Fitting a nanobody to a bacterial acylphosphatase

How does a binder grip a surface where charged and greasy groups sit side by side? This site on a bacterial acylphosphatase mixes lysines, an arginine and several acids with small hydrophobic patches, mostly on loops and helices. Covering those patches can be rewarding, but stripping water from a neighbouring charge is costly unless the binder supplies a partner for it.

The target sequence is: MVKKSIERLHATVFGRVQGVSFRFYTRDTASELDLTGWVANRYDGSVEVVAEGPRAALDRLLEFLHQGPPMARIDQVQHEYFPATGEFKHFTIE

The starting nanobody, 121 residues long, is: EVQLVESGGGLVQPGGSLRLSCAASGFTIYSSHAIGWVRRAPGKGEELVAYIIVKVGVTDYADSVKGRFTISADISKNTAYLQMNSLRVEDTAVYYCAKLRFAGGQVYAHWGQGTLVTVSS

Predicted complex (target, then binder):
Amino acid sequence: MVKKSIERLHATVFGRVQGVSFRFYTRDTASELDLTGWVANRYDGSVEVVAEGPRAALDRLLEFLHQGPPMARIDQVQHEYFPATGEFKHFTIE
Amino acid sequence: EVQLVESGGGLVQPGGSLRLSCAASGFTIYSSHAIGWVRRAPGKGEELVAYIIVKVGVTDYADSVKGRFTISADISKNTAYLQMNSLRVEDTAVYYCAKLRFAGGQVYAHWGQGTLVTVSS
Repeated sequence: MVKKSIERLHATVFGRVQGVSFRFYTRDTASELDLTGWVANRYDGSVEVVAEGPRAALDRLLEFLHQGPPMARIDQVQHEYFPATGEFKHFTIE
Repeated sequence: EVQLVESGGGLVQPGGSLRLSCAASGFTIYSSHAIGWVRRAPGKGEELVAYIIVKVGVTDYADSVKGRFTISADISKNTAYLQMNSLRVEDTAVYYCAKLRFAGGQVYAHWGQGTLVTVSS
């Protein structure tokens, strides 16, 4: 079994980020990076993302979260890294 | 059937260079799964040396080899490469090409038979 630190990115994206296909683009991006986890809309208008994988792939997802899909306006991305729990098998929209 | 065939190992002096090749079959390396190199040295566990996710251009390296090793891929030949420069005695190991998955918080690997790299005066 190969040793590699698998981490968790927990991010919240603020701005005009709902109703702009943000969750669809996030799922597609995460899947192309072989990440697992989920993305969800929050009632306060933000988008919450939890992703697990190697740090290099998580950093690329974080870059996407700062960019957003074409119709989005990103005001702020809050994020933190944790050790992975290993609980996810694929990346889903919640 | 997934197959990975490593080549390019050998005996080299410290400070020397080698290029390892990994010919893949049964899947395309142009994918979202990482392909990379794992090494096993006596008295040490398995170390993920480098990997590339070819479809999106993500690469990563172990701290022990950063700045000395470069991973690359040739999609037309379905082959990954590890260019190893400034080799040190501690780089001595059997090097395995591996198809990697990171889903589920674990590294899952399918790997080849390995190629021996010996760095010695």

All structures and binding effects here are model predictions, so experiments might tell a different story. Residues are numbered sequentially along each chain, without an antibody numbering scheme.

In the starting model, the binder's CDR1 and CDR2 loops meet the target around Glu32, Leu33, Pro54 and Arg60. CDR3 reaches target Asp34 and Phe88, while the framework lies against the target's N-terminal stretch. Each trial makes one or more swaps in the reference, meaning the best design so far, and is compared with it.

1. What does S32H do in CDR1? Prediction: It is strongly disfavored by the calculation. Binder Ser32 rests against target Glu32 and hydrogen bonds to its backbone. With histidine, the model finds no reliable placement for the binder. A ring may be too bulky for a spot where a small hydroxyl approaches the main chain.

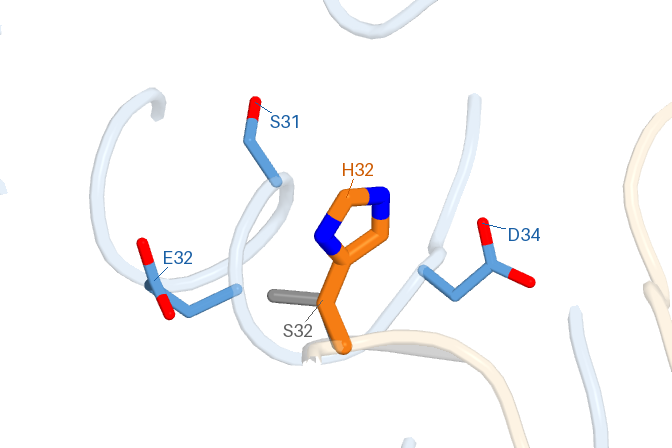
S32H beside target Ser31, Glu32 and Asp34, with the old side chain in gray, the new one in orange and target residues in blue. Throughout, dashed lines are the polar contacts of just the one model drawn; the text counts only contacts that most of the models share.

2. How does V56E fare in CDR2? Prediction: The design is far inferior by the score. Binder Val56 sits against target Glu32 and Leu33, and its backbone hydrogen bonds to target Arg60. The variant's contacts are uncertain, but putting one carboxylate beside another, while giving up a hydrophobic partner for Leu33, is a plausible cause.

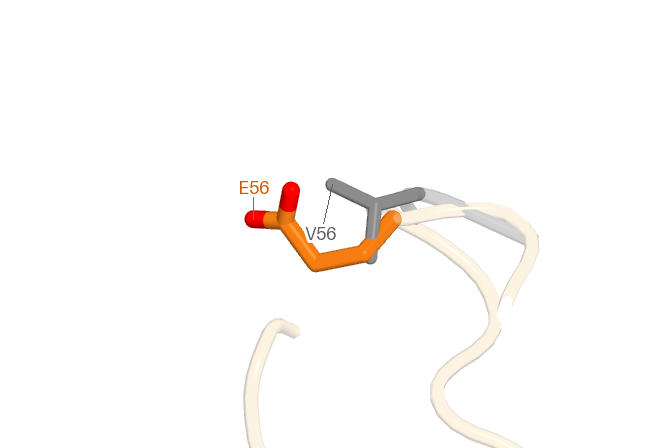
V56E, with the old binder superimposed on the new pose.

3. What happens with R101K+V107L in CDR3? Prediction: The pair is expected to hurt badly. In the reference, binder Arg101 forms a salt bridge with target Asp34, and binder Val107 nestles against target Val2 and Lys4. Both swaps preserve chemical class while changing shape, yet no dependable complex emerges. Neither can be blamed individually.

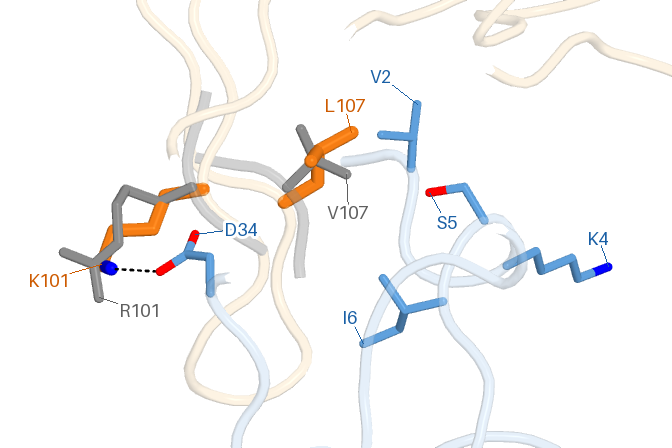
R101K+V107L with target Val2, Lys4, Ser5, Ile6 and Asp34.

4. What follows from V58E in CDR2? Prediction: Computed affinity is much lower. Binder Val58 leans on target Ala56 and Arg60. Glutamate might seem a natural partner for that arginine, but the model no longer settles on a binding arrangement. The valine probably suits the nonpolar surface offered by the alanine and the arginine's hydrocarbon stem.

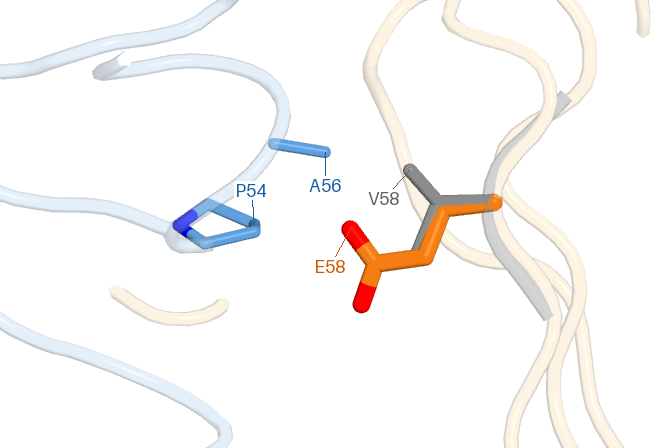
V58E near target Pro54 and Ala56, with the old binder overlaid on the new pose.

5. What is the effect of G104P in CDR3? Prediction: The modelled interface deteriorates sharply. Binder Gly104 shares a main-chain hydrogen bond with target Phe88, whereas the proline variant cannot be placed with confidence. Proline lacks an amide hydrogen and restricts backbone angles, and either property could upset that pairing.

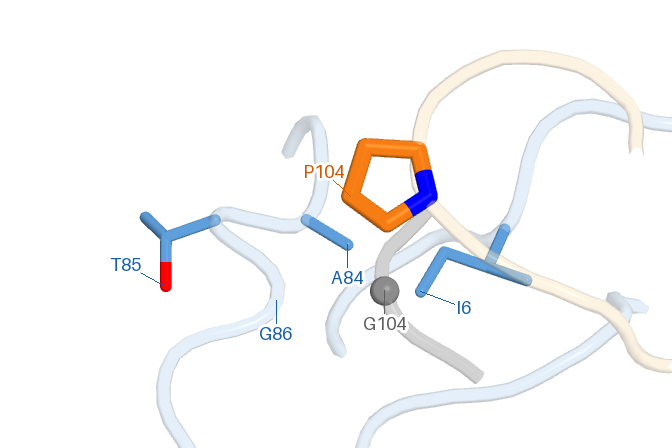
G104P near target Ile6, Ala84, Thr85 and Gly86, with the old binder overlaid on the new pose.

6. How does the neighbouring swap G105R turn out? Prediction: The calculation heavily disfavors it. Binder Gly105 only grazes target Ile6, Ala84 and Gly86, and arginine leaves the complex poorly defined. Light contact need not mean spare room: the loop may require glycine's small size or flexibility. The starting design is still the reference.

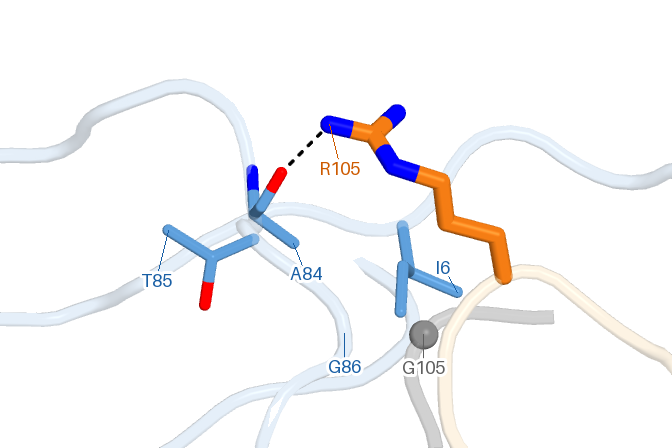
G105R alongside target Ile6, Ala84, Thr85 and Gly86.

7. What does G104Y do in the same loop? Prediction: It is favored by the calculation and becomes the reference. Binder Tyr104 keeps the main-chain bond to target Phe88 and adds packing against target Glu87, Phe88 and Lys89. Binder Phe102 gains packing against target Asp34 but loses it against Ile6, and binder Arg101 gives up its salt bridge. The surface covered by the new ring seems to outweigh those losses.

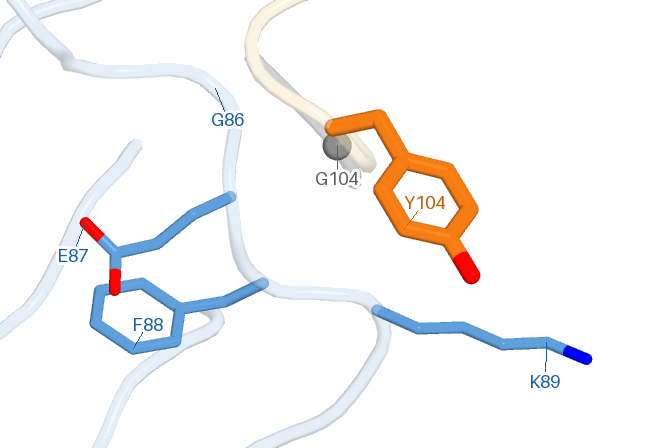
G104Y with target Gly86, Glu87, Phe88 and Lys89.

8. What comes of F102H+Y104A? Prediction: Modelled affinity falls steeply. Binder Phe102 lies against target Asp34 and Pro54, with a backbone hydrogen bond to the aspartate, while binder Tyr104 covers target Glu87 through Lys89. Making one ring more polar and removing the other leaves no trustworthy pose. Lost aromatic packing is a likely reason, though each swap's share is unknown.

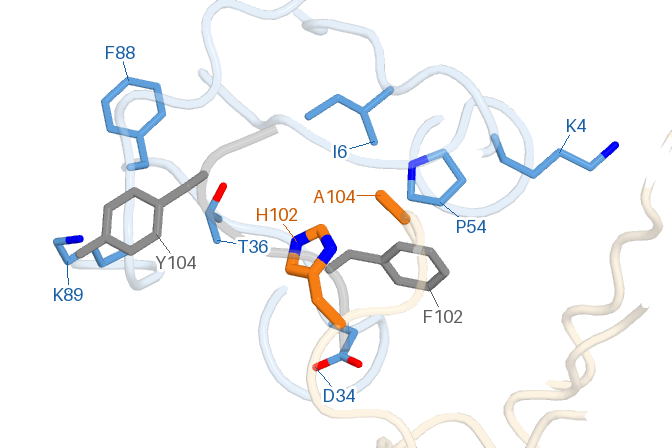
F102H+Y104A among target residues including Ile6, Asp34, Pro54, Phe88 and Lys89.

9. How does Q106E affect the design? Prediction: It is inferior by the score. At this CDR3 position, glutamine and glutamate both just brush target Met1 and Ile6, so the contacts do not explain the result. The cost of partly shielding a new charge from water is one possibility.

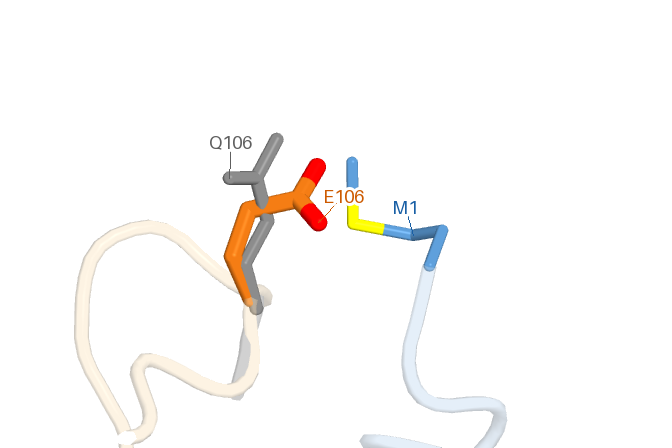
Q106E next to target Met1.

10. What happens with V56R in CDR2? Prediction: It is expected to hurt severely. The compact binder valine that meets target Glu32 and Leu33 becomes long and cationic, and the binder's placement turns unreliable. Target Arg60 might repel it, but since glutamate also fares poorly, losing a small nonpolar side chain is the simpler inference.

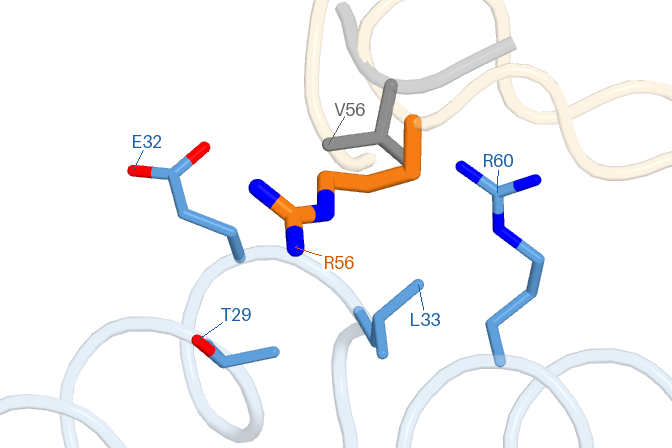
V56R with target Thr29, Glu32, Leu33 and Arg60.

11. What does A103V change in CDR3? Prediction: Computed affinity is about the same, and the reference stays. Like the alanine, binder Val103 makes only glancing contact with target Thr36, Phe88 and Lys89. The salt bridge between binder Arg101 and target Asp34 returns without a clear benefit, which suggests that it contributes little on balance.

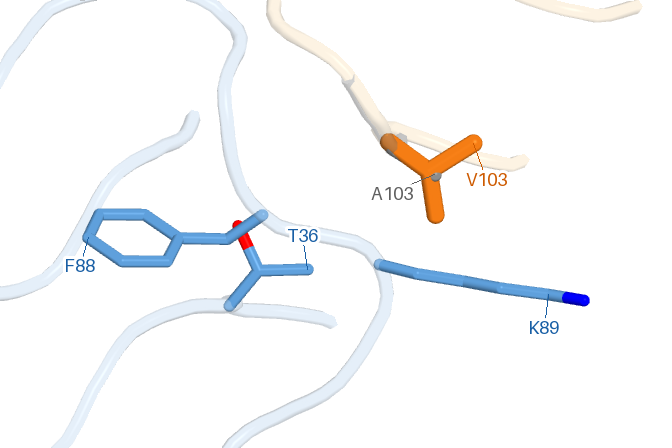
A103V beside target Thr36, Phe88 and Lys89.

12. How does A109G fare near the end of CDR3? Prediction: It is roughly level by the score and is not kept. Binder Ala109 skims target Val2, while glycine has no lasting contact with the target. Elsewhere, binder Leu48 gains a main-chain hydrogen bond with target Lys3. These changes may be minor, or they may offset each other.

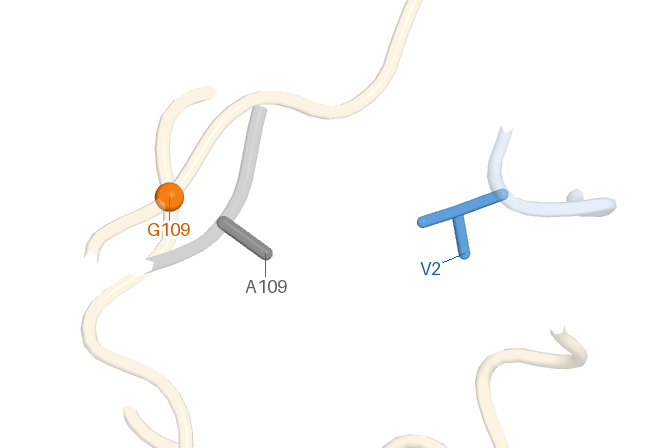
A109G near target Val2.

13. What is the result of L100I in CDR3? Prediction: The modelled interface improves, and the swap is carried forward with G104Y. Either side chain makes only faint contact with target Asp34, but binder Phe102 now regains its packing against target Ile6. Isoleucine branches closer to the backbone than leucine, so it may act indirectly by adjusting the loop's shape.

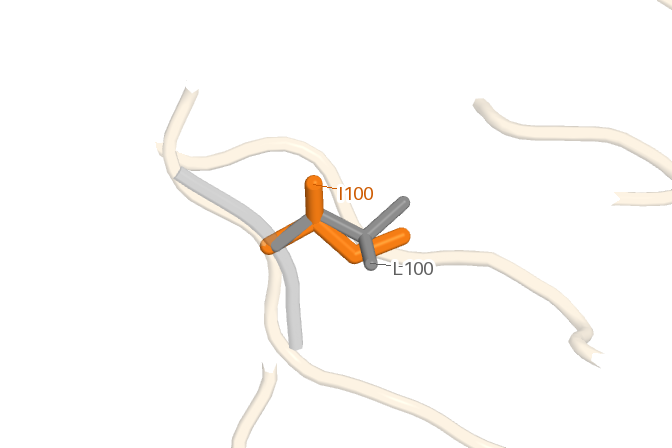
The old and new binder side chains of L100I.

14. What does G105K do in this version of CDR3? Prediction: Expected affinity is far lower. Binder Gly105 lightly touches target Ile6 and Gly86, and lysine yields no convincing bound arrangement. This echoes the arginine result. Because both replacements are long and positive, the trials cannot separate bulk, charge and lost backbone freedom as causes.

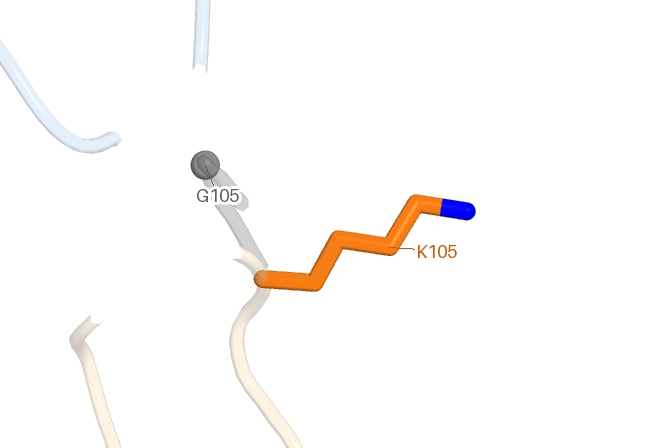
G105K, with the old binder superimposed on the new pose.

15. How does Y51F+I53L play out in CDR2? Prediction: The pair is superior by the score, and both swaps join the reference. Binder Phe51 still meets target Pro54, and binder Leu53 still meets target Leu33. Nearby, binder Lys55 gains packing against target Glu32, and the backbone of binder Gly57 gains a hydrogen bond to target Arg60. Binder Glu46 loses its bond to the backbone of target Met1. The loop may seat better against the helices, though neither swap can take the credit alone.

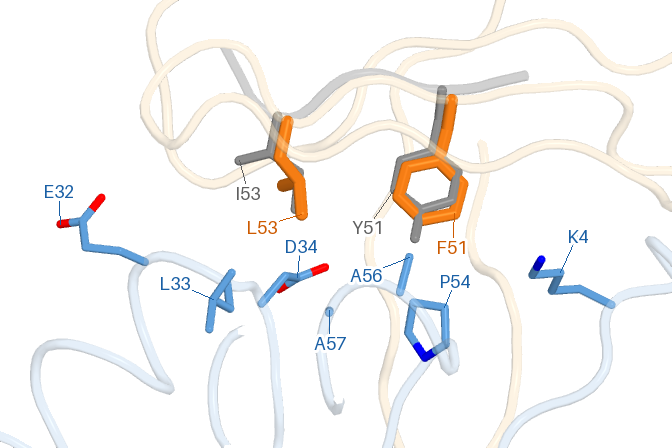
Y51F+I53L among target residues including Glu32, Leu33, Pro54, Ala56 and Ala57.

16. What follows from S32T in CDR1? Prediction: The calculation shows no clear preference, so serine stays. In the current reference, binder Ser32 simply rests against target Glu32, and threonine does likewise. An extra methyl group appears tolerable where histidine's ring, tried in an earlier design, is not.

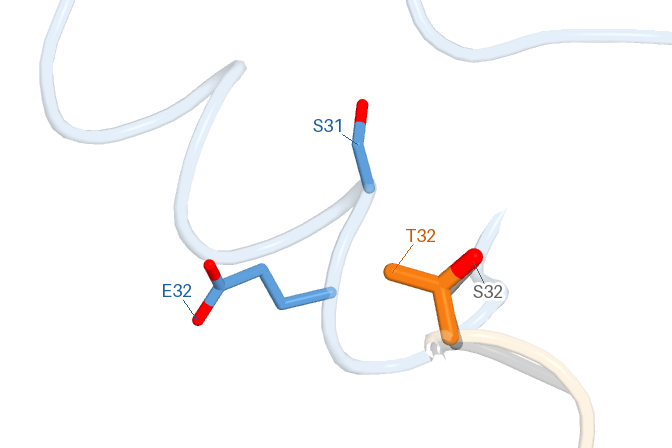
S32T beside target Ser31 and Glu32.

17. What is the effect of K55S in CDR2? Prediction: The modelled interface deteriorates greatly. Binder Lys55 lies along target Glu32 and forms a salt bridge with it, whereas serine hardly reaches it. Binder Val56 also loses its packing against that glutamate, and binder Arg101 loses a hydrogen bond to the backbone of target Lys89. Lysine's reach and charge together probably help to anchor the loop.

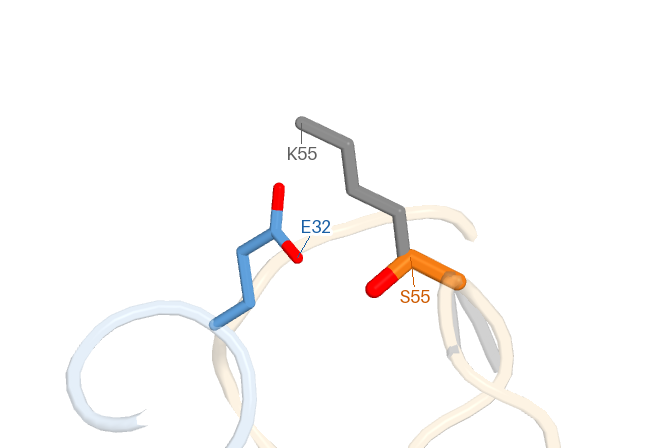
K55S with target Glu32.

18. How does V56K fare next door? Prediction: It is disfavored by the calculation and is not kept. Binder Lys56 preserves valine's contacts with target Glu32 and Leu33 and its backbone bond to target Arg60, but binder Gly57 loses its own bond to that arginine. A long, charged side chain may disturb the local fit, in keeping with the other swaps here.

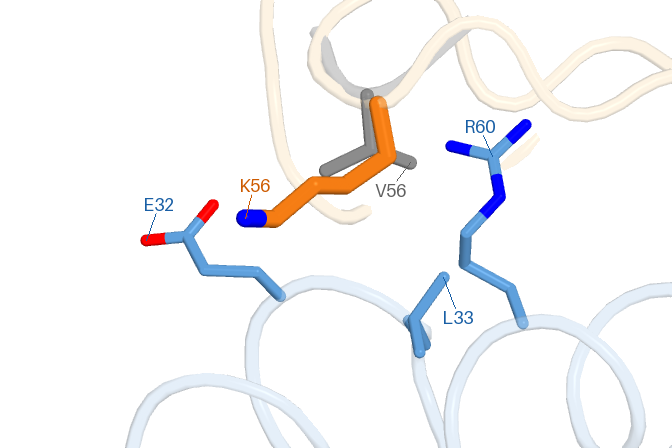
V56K with target Glu32, Leu33 and Arg60.

The best design overall comes from trial 15 and carries Y51F+I53L+L100I+G104Y. It is far superior to the start by the score, and its interface is predicted with confidence.

Its sequence is: EVQLVESGGGLVQPGGSLRLSCAASGFTIYSSHAIGWVRRAPGKGEELVAFILVKVGVTDYADSVKGRFTISADISKNTAYLQMNSLRVEDTAVYYCAKIRFAYGQVYAHWGQGTLVTVSS

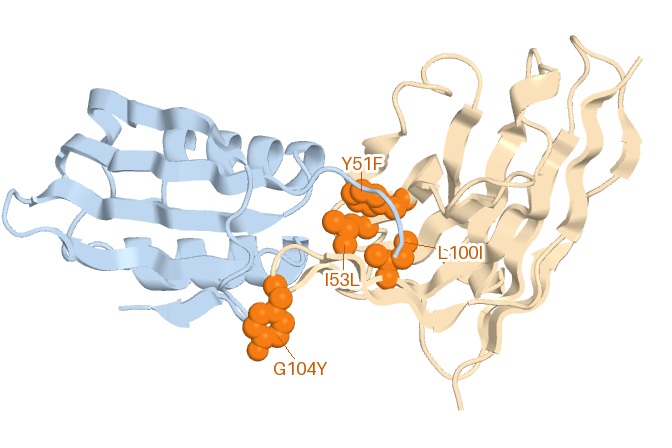
The whole final complex, with the target in pale blue, the binder in pale orange and the side chains that differ from the start as orange spheres.

What does this target want from a binder? In CDR3, the predictions favor aromatic packing combined with backbone hydrogen bonds. Binder Tyr104 covers target Glu87 through Lys89, and binder Phe102 meets target Ile6, Asp34 and Pro54. Isoleucine at binder position 100 appears to support this arrangement, and glycine is the best of the residues tried at 105.

In CDR2, they favor hydrophobic side chains beside a well-placed positive charge. The binder's Phe51 and Leu53, tested only as a pair, meet target Pro54 and Leu33. Compact valines suit binder positions 56 and 58, binder Lys55 pairs with target Glu32, and the loop's backbone engages target Arg60. In the final model, binder Val38, Glu46, Leu48, Asp60, Val107 and Trp111 also hold the target's N-terminal stretch, although no trial isolates their contributions.

The predictions argue against charged side chains at binder positions 56, 58 and 105, glutamate at 106, proline at 104, histidine at 32, and trimming Lys55 to serine. A charge on the target is not reason enough to put its opposite nearby. On this surface, the calculation favors keeping snug nonpolar contacts and backbone bonds, then adding packing around them.